How does a protein take hold of a surface made largely of loops, where greasy side chains sit among acids and amides? It has to cover the hydrophobic parts without stranding polar groups away from water. That is the problem at this site on a DUF3299 domain-containing protein from Caulobacter.

Here is the target: MILRRRLLTGAVALAALAPLSRARAHPGGDEQDISRDPMWAVLAATTLSQSPPDYAYQAQYPTEVRRLDGREIEISGFITPLSMERHARQFLLTRYAIDCCPENQPNELVEVLAEQPVLQQKSEQVRLRGRFQVQDNGQVGLLFRLAGAALV

And here is the nanobody we start from: QVQLQESGGGLVQAGGSLKLSCTASGLYLKYMTVGWFRQIARKKREFVASIGWRRRSTNYLDSVKGRFIISRDDAKNTLYLQMNSLKPEDTAVYYCAADYGLGPITKEDLYRYWGQGTQVTVSS

Modelled complex:
């Protein structure tokens, strides 16, 4: 985008870099692409390890995360669609927006099972309430589920 | 409606090449880990190759490493398996699979979505 207001004498030609990257991975520094919900810091304290021979993931859930298991929580984040449906009951809630950098790590994804279909829009954060569940799927990196989820 | 559909199978002589494709409908592969499995006659289905969704990391069955190349084209919602230097032992039904994984998943029980399979036959 070229912003043009007024020409001044003695202008230094600082090239306006091509600022638009709609179809590309976006840098993680954009505040619109990051959820600031403090719940993500709680979940992100979960660590993963892998061991031979099958390199299955093992999760180390902190006590604070385990205390949430089975409880109703609220969490804000971005929808990462899994299906092409306009409204879906199953999707991921993520700390960083889809196509944003940095990449969402295993502890920055929540599998959502919604009570009613939710519009799979990508532009805004959503706030969901549901029953939080800890999962240990071995090689699968889905550590968390929000069941019976609904928009708040 | 979610479907994975394999294509590109067939009969090929030993030493030859085939390229398998798997196209998804109703599902975005670009947000998933995807992989190939095969069923050799009278054996359990075995892992062949997988590729992660964000990190593009790959994992291969040892016996195909260096001969098979997994790739993805997210714009076409399609997964590929280039199979080179084919051997009679590679004769199998090949299945594509997808799931919400971080890196390449090797265990078939962790894949939620499956294709119907395509036959590859390698003659000596």
């Amino acid at each position: 985008m070229i912003l043009r207001r007024r020409l001044l004498t003695g202008a230094v030609a600082l090239a306006a870099l091509a600022p638009l990257s709609r179809a590309r991975a976006h840098p993680g520094g954009d505040e619109q692409d990051i959820s600031r919900d403090p719940m993500w810091a709680v979940l992100a304290a979960t660590t993963l390890s892998q061991s031979p021979p099958d390199y299955a993931y093992q999760a180390q859930y902190p006590t604070e995360v385990r205390r949430l298991d089975g409880r109703e929580i609220e969490i804000s984040g971005f929808i990462t669609p899994l299906s092409m449906e306009r409204h879906a009951r199953q999707f991921l809630l993520t700390r960083y927006a889809i196509d944003c950098c940095p990449e969402n790590q295993p502890n920055e994804l929540v599998e959502v099972l919604a009570e009613q279909p939710v519009l799979q829009q990508k532009s805004e954060q959503v706030r969901l309430r549901g029953r939080f569940q800890v999962q240990d799927n071995g090689q699968v990196g889905l550590l968390f589920r929000l069941a019976g989820a609904a928009l708040v | 409606q979610v479907q994975l559909q394999e294509s590109g199978g067939g009969l090929v002589q030993a030493g030859g090449s085939l390229k398998l494709s798997c196209t998804a409908s109703g599902l975005y592969l670009k947000y998933m880990t995807v992989g190939w499995f095969r069923q050799i006659a009278r054996k359990k289905r075995e892992f062949v190759a997988s590729i992660g969704w964000r990190r593009r990391s790959t994992n291969y069955l040892d016996s195909v490493k260096g001969r098979f190349i997994i790739s993805r084209d997210d714009a076409k919602n399609t997964l590929y398996l280039q199979m080179n230097s084919l051997k009679p032992e590679d004769t199998a039904v090949y299945y594509c699979a997808a799931d919400y994984g971080l890196g390449p998943i090797t265990k078939e029980d962790l894949y939620r979505y499956w294709g119907q399979g395509t036959q590859v036959t390698v003659s000596s």

Residues are numbered sequentially along each chain, not by an antibody scheme. Every structure and binding outcome here is computed, and none is measured. Each variant is made from the best design so far, which I call the template.

We begin with Y to K at position 28 and Y to N at 31 in CDR1, plus D to G at 99 and I to V at 105 in CDR3. The binder's Y28 lies against target P81, S83 and M84 and pairs its backbone with L82, while Y31 rests on target T80. The CDR3 residues only graze the target around V140. These edits leave the nanobody a much weaker predicted binder. No reliable pose emerges, so losing the aromatic rings is a plausible cause that we cannot isolate.

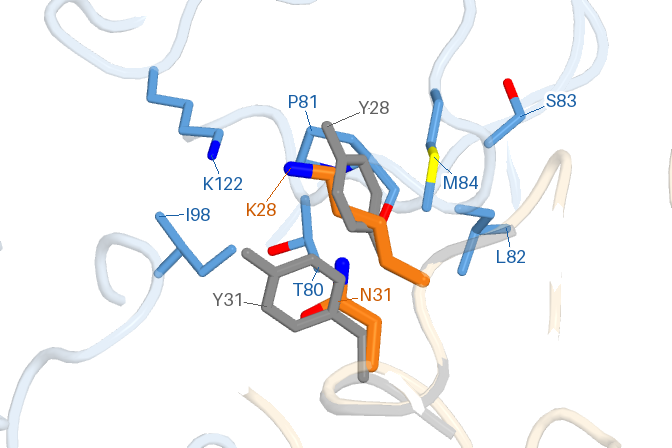
Y to K at position 28 and Y to N at 31 are laid onto the earlier pose, with old side chains gray, new ones orange, and target residues, including T80 through M84, blue. Here and below, any dashes link polar atoms that lie close in one sampled model; a bond that most other predictions lack is treated as absent in the text.

Next is K to Q at position 107. This CDR3 lysine forms a salt bridge with target D54, and both touches Q139 and hydrogen-bonds to it through the backbone. The edit yields a binder predicted to be about equivalent to the template, which stays. Glutamine merely brushes Q139, so the lysine's contacts seem dispensable here.

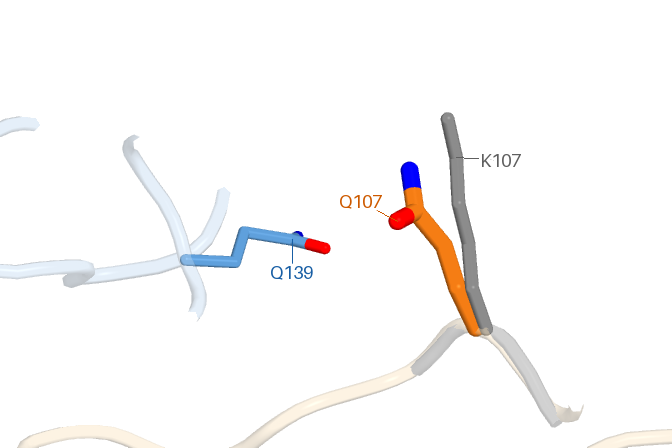
K to Q at position 107 appears beside target Q139, with the old binder laid onto the new pose.

Now combine that edit with L to I at position 102, I to L at 105 and T to Y at 106. In the template, L102 sits on target P106, I105 skims Q139 and V140, and T106 hydrogen-bonds to Q139. By the model's reckoning, this variant is about as good a binder as the template, and we do not adopt it. I102 meets target P106 and G141, L105 settles against Q139 and V140, Y106 reaches D54, and Q107 hydrogen-bonds to Q139. The loop apparently trades contacts for others of similar worth.

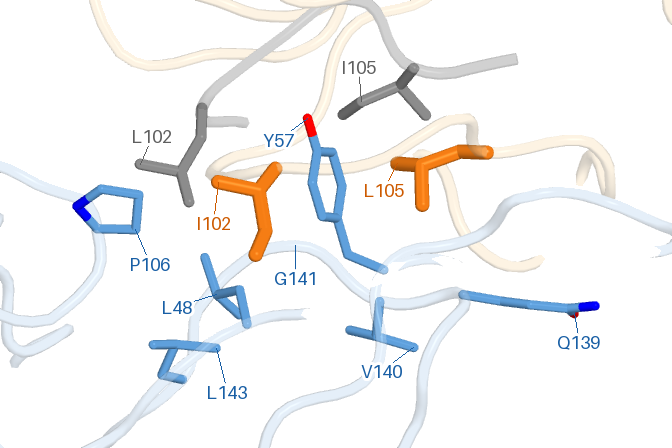
L to I at position 102 and I to L at 105 are shown with target P106, Q139, V140 and G141.

Take G to L at position 26, Y to M at 28, L to Y at 110 and R to E at 112. The binder's G26 pairs its backbone with target M84, next to where Y28 lies. L110 touches target N137 and Q139, and R112 forms a salt bridge with E111. With this variant, binding is expected to decrease relative to the template. Its pose is uncertain, though an acid facing target E111 and a disturbed CDR1 are both reasonable suspects.

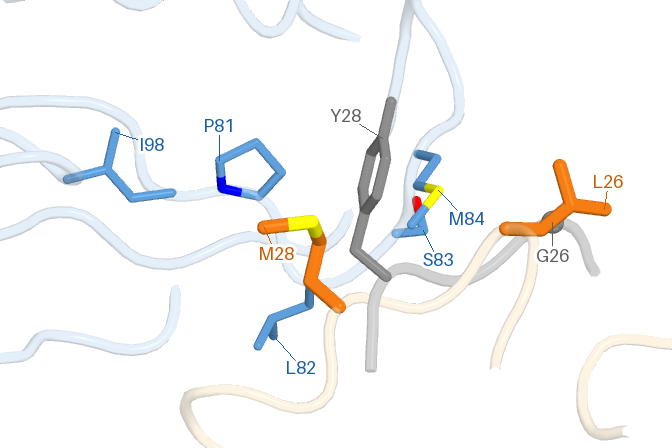
Y to M at position 28 and G to L at 26 are shown along target P81 through M84.

What about M to H at position 32, in CDR1, with S to Y at 57, in CDR2? Neither old residue keeps a steady contact with the target. The pair leaves the nanobody a stronger predicted binder, and this becomes the template. H32 leans on target L82, and the binder's Y57 lies against Q50 and hydrogen-bonds to it. L102 also gains a backbone hydrogen bond with target V140. Recruiting idle positions probably helps, though we cannot divide the credit.

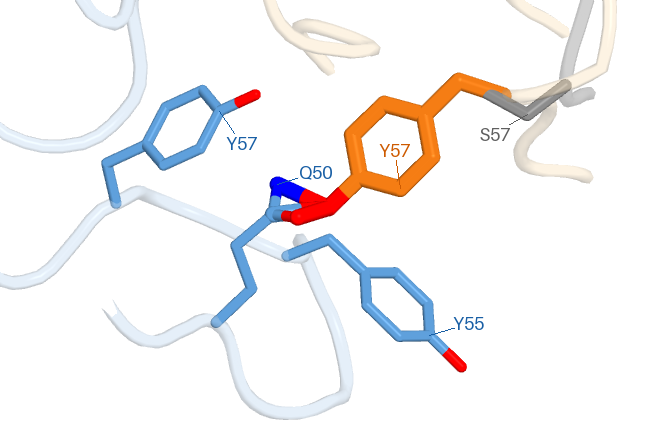
S to Y at binder position 57 is shown with the target's Q50, Y55 and Y57.

From there we try L to Y at position 27, Y to D at 31, H to N at 32 and L to F at 102. L27 grazes target L82 through M84, Y31 contacts T80 and I98, and H32 contacts L82. L102 nestles among target P106, L109 and G141. Applied to this binder, the edits yield far looser predicted binding, with no dependable pose. Perhaps the polar replacements suit their greasy neighbours poorly, or phenylalanine is too bulky.

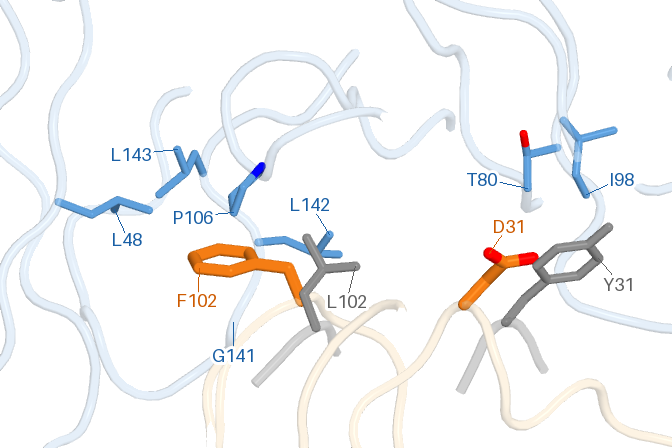
L to F at position 102 and Y to D at 31 are shown with target T80, I98, P106 and G141.

Consider N to Y at position 59. This CDR2 asparagine hydrogen-bonds to the backbone of target P53 and touches Y55. By the model's reckoning, the variant is a stronger binder than the template, and it takes over. Tyrosine gives up the hydrogen bond but stays against Y55, suggesting that a broad ring serves better in this pose.

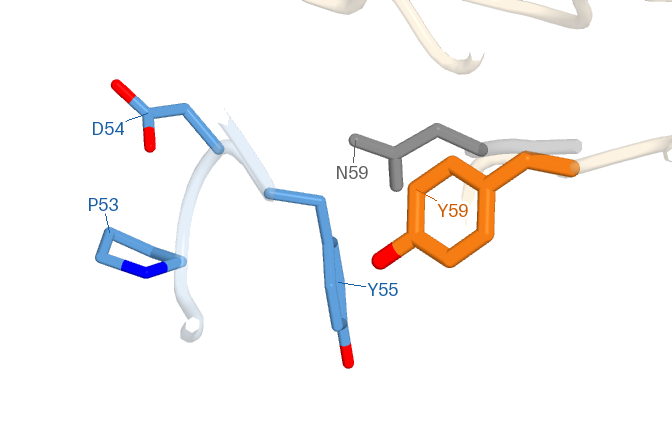
N to Y at position 59 is shown beside target P53, D54 and Y55.

Now come Y to F at position 31 and W to I at 53. Y31 contacts target T80, P81 and I98 and hydrogen-bonds to the target's D99, while W53, in CDR2, rests on L92. Binding is expected to fall far below the template's. F31 keeps the ring contacts without the hydrogen bond, I53 has no steady partner, and the pose shifts. Either the missing hydroxyl or the missing indole could be responsible.

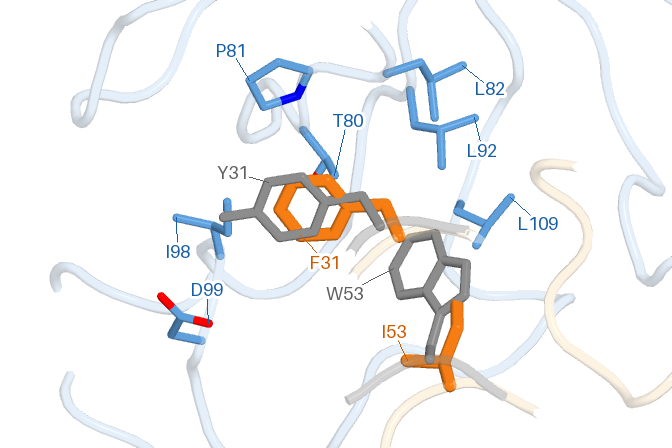
Y to F at position 31 and W to I at 53 are shown with target T80, P81, L92, I98 and D99.

The next variant has K to Y at position 30 and R to Y at 56. Both old residues make salt bridges, K30 with target D99 and R56 with target E103. The edits leave the nanobody a much weaker binder in the prediction. Y30 touches target I98 and Y56 hydrogen-bonds to E103, but the charge pairs are gone, and other contacts slip, including W53 on target L92. Removing positive charge beside these acids is a likely cost.

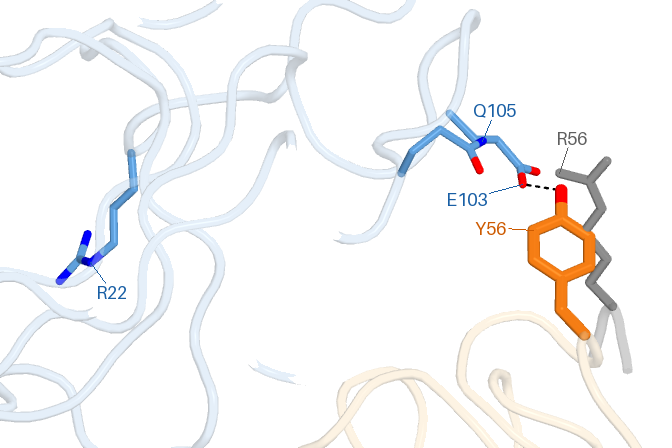
R to Y at position 56 is shown with target R22, E103 and Q105.

G to A at position 101 adds a methyl group where CDR3 lightly meets target V140 and L142. This edit yields a far looser modelled binder. Alanine does contact V140, but the binder's I105 loses its hold on that residue, and Y31 loses its hydrogen bond to target D99. I infer that the loop needs glycine's small size or backbone freedom.

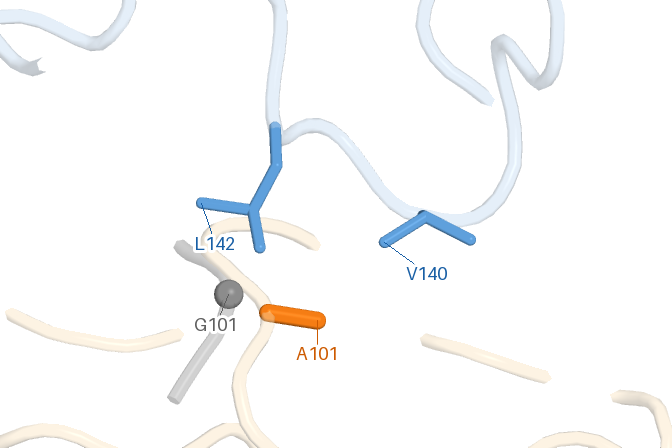
G to A at position 101 is shown near target V140 and L142.

Along the same loop, I to T at position 105 changes a side chain that rests on target V140. By the model's reckoning, this variant is a much weaker binder than the template. Threonine only grazes target D54, and K107 loses its salt bridge there. That bridge seemed dispensable earlier, and leucine at 105 was tolerated in combination, so lost hydrophobic contact is the likelier explanation.

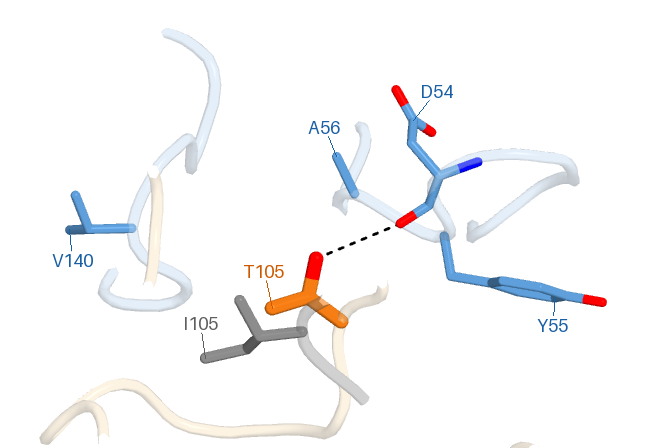
I to T at position 105 is shown with target D54, Y55, A56 and V140.

Now take K to R at position 30, R to N at 54, Y back to N at 59 and Y to R at 100. K30 pairs with target D99, R54 touches E103, and Y59 touches Y55. Y100 covers target L82 and L142 and hydrogen-bonds to Q90 and E111. With this variant, binding is expected to increase, and all four edits enter the template.

The pose shifts. R30 lies along target I98 and hydrogen-bonds to its backbone, N59 does the same with target D54, and the binder's N54 has no steady partner. R100 still covers L82 and L142 and forms a salt bridge with E111, although it approaches the target's positive R145. Y31 trades target P81, I98 and D99 for L92 and L109, and W53 gains a hydrogen bond to the target's Y57. The gain may come from this reseating as a whole, which could also explain why Y59 can now be given up.

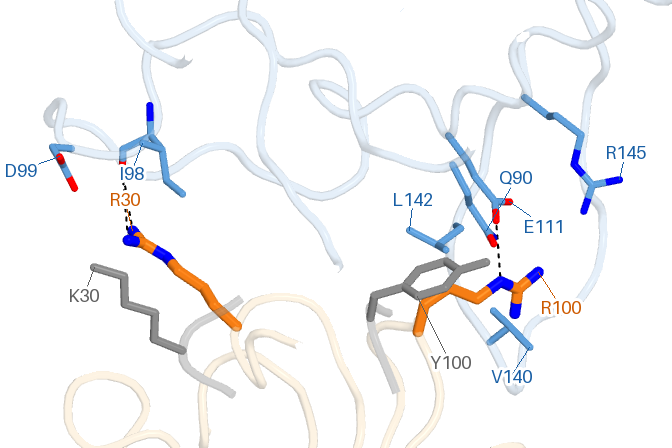
Y to R at position 100 and K to R at 30 are shown with target I98, D99, E111, L142 and R145.

R to V at position 100 replaces that arginine, with its mix of hydrophobic and charged neighbours. The edit leaves the nanobody an about equally good predicted binder, so arginine stays. Valine still touches target L82 and L142. Those contacts may be what counts, with the salt bridge to E111 perhaps offset by repulsion from R145.

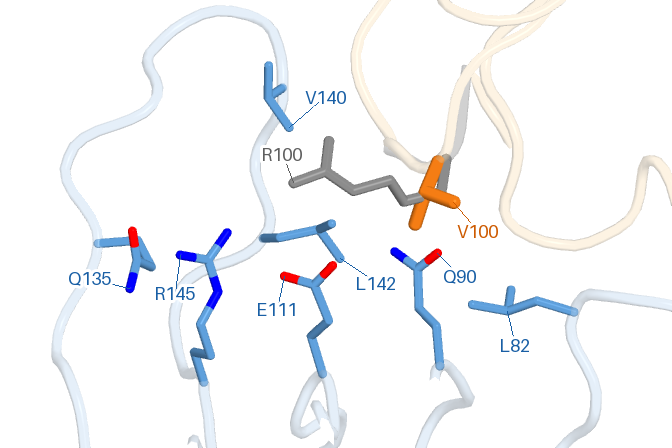
R to V at position 100 is shown among target L82, E111, L142 and R145.

Another variant brings Y to E at position 28, R to Y at 30, Y to H at 31 and L to P at 102. Y28 holds the target's P81 to M84 stretch, R30 holds I98, and Y31 covers T80, L92 and L109. L102 is surrounded by target Y57, P106, L109, G141 and L142. Together the edits yield a far looser computed binder. E28 keeps only M84, Y30 finds no steady partner, and H31 touches T80 and I98. P102 retains L109 and G141 but loses the backbone hydrogen bond to target V140, plausibly because proline has no amide hydrogen. Any of these losses could contribute.

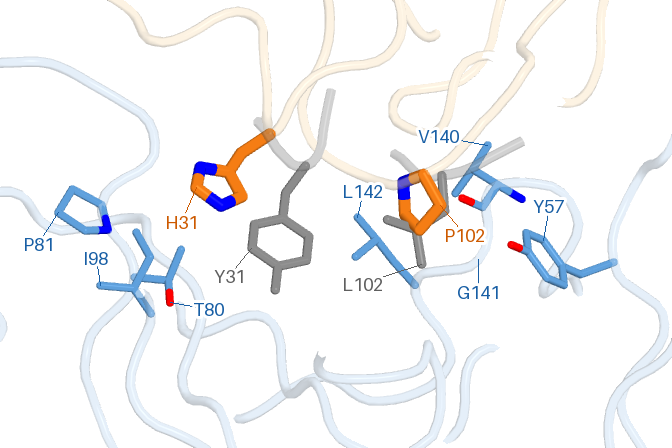
L to P at position 102 and Y to H at 31 are shown with target Y57, T80, I98, V140 and G141.

Then we have Y to S at position 28 and L to V at 102, shrinking the ring beside target P81 and the leucine beside target P106. By the model's reckoning, this variant is a much weaker binder than the template. S28 scarcely reaches target L82 and M84, and G26 loses its backbone bond to M84. V102 keeps target Y57, G141 and the bond to V140, but loses P106, L109 and L142. Side-chain size probably matters at one or both positions.

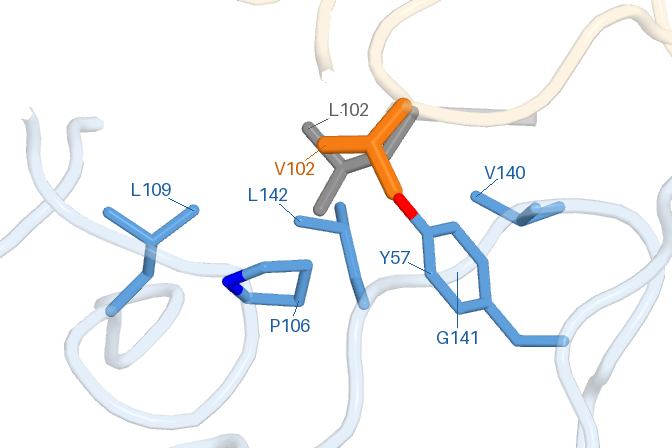
L to V at position 102 is shown with target Y57, P106, L109 and V140 through L142.

The best design is therefore the template we now hold: QVQLQESGGGLVQAGGSLKLSCTASGLYLRYHTVGWFRQIARKKREFVASIGWNRRYTNYLDSVKGRFIISRDDAKNTLYLQMNSLKPEDTAVYYCAADRGLGPITKEDLYRYWGQGTQVTVSS

It carries K to R at position 30, M to H at 32, R to N at 54, S to Y at 57 and Y to R at 100. It is predicted to bind far better than the start, with a confidently modelled interface.

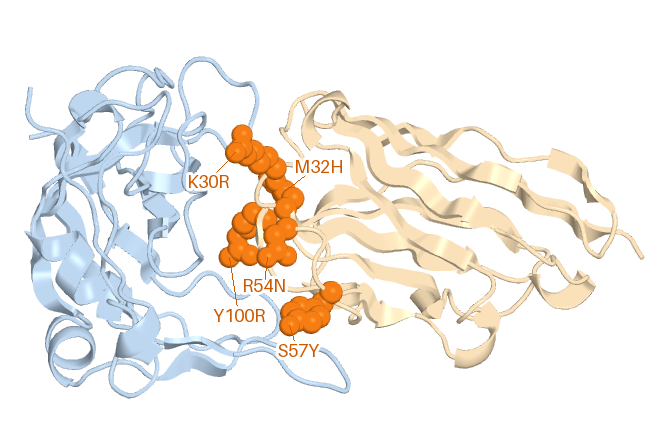
The whole final complex shows the target in pale blue and the binder in pale orange, with side chains that differ from the start as orange spheres.

So what does this target want? In CDR1, the predictions favor rings: Y28 along target P81 to M84, supported by backbone hydrogen bonds, Y31 over T80, L92 and L109, and H32 on L82. In CDR2 they favor W53 and Y57, the latter reaching target Q50 and Y55. All of these preferences come from grouped edits.

In CDR3, they favor glycine at 101, leucine-sized aliphatic side chains at 102 and 105 around target Q139 to L142, and a residue at 100 that covers L82 and L142, charged or not. Single edits warn against enlarging 101 or making 105 polar. More tentatively, the predictions argue against stripping the CDR1 tyrosines, putting valine, proline or phenylalanine at 102, and removing the positive charges at 30 and 56 together.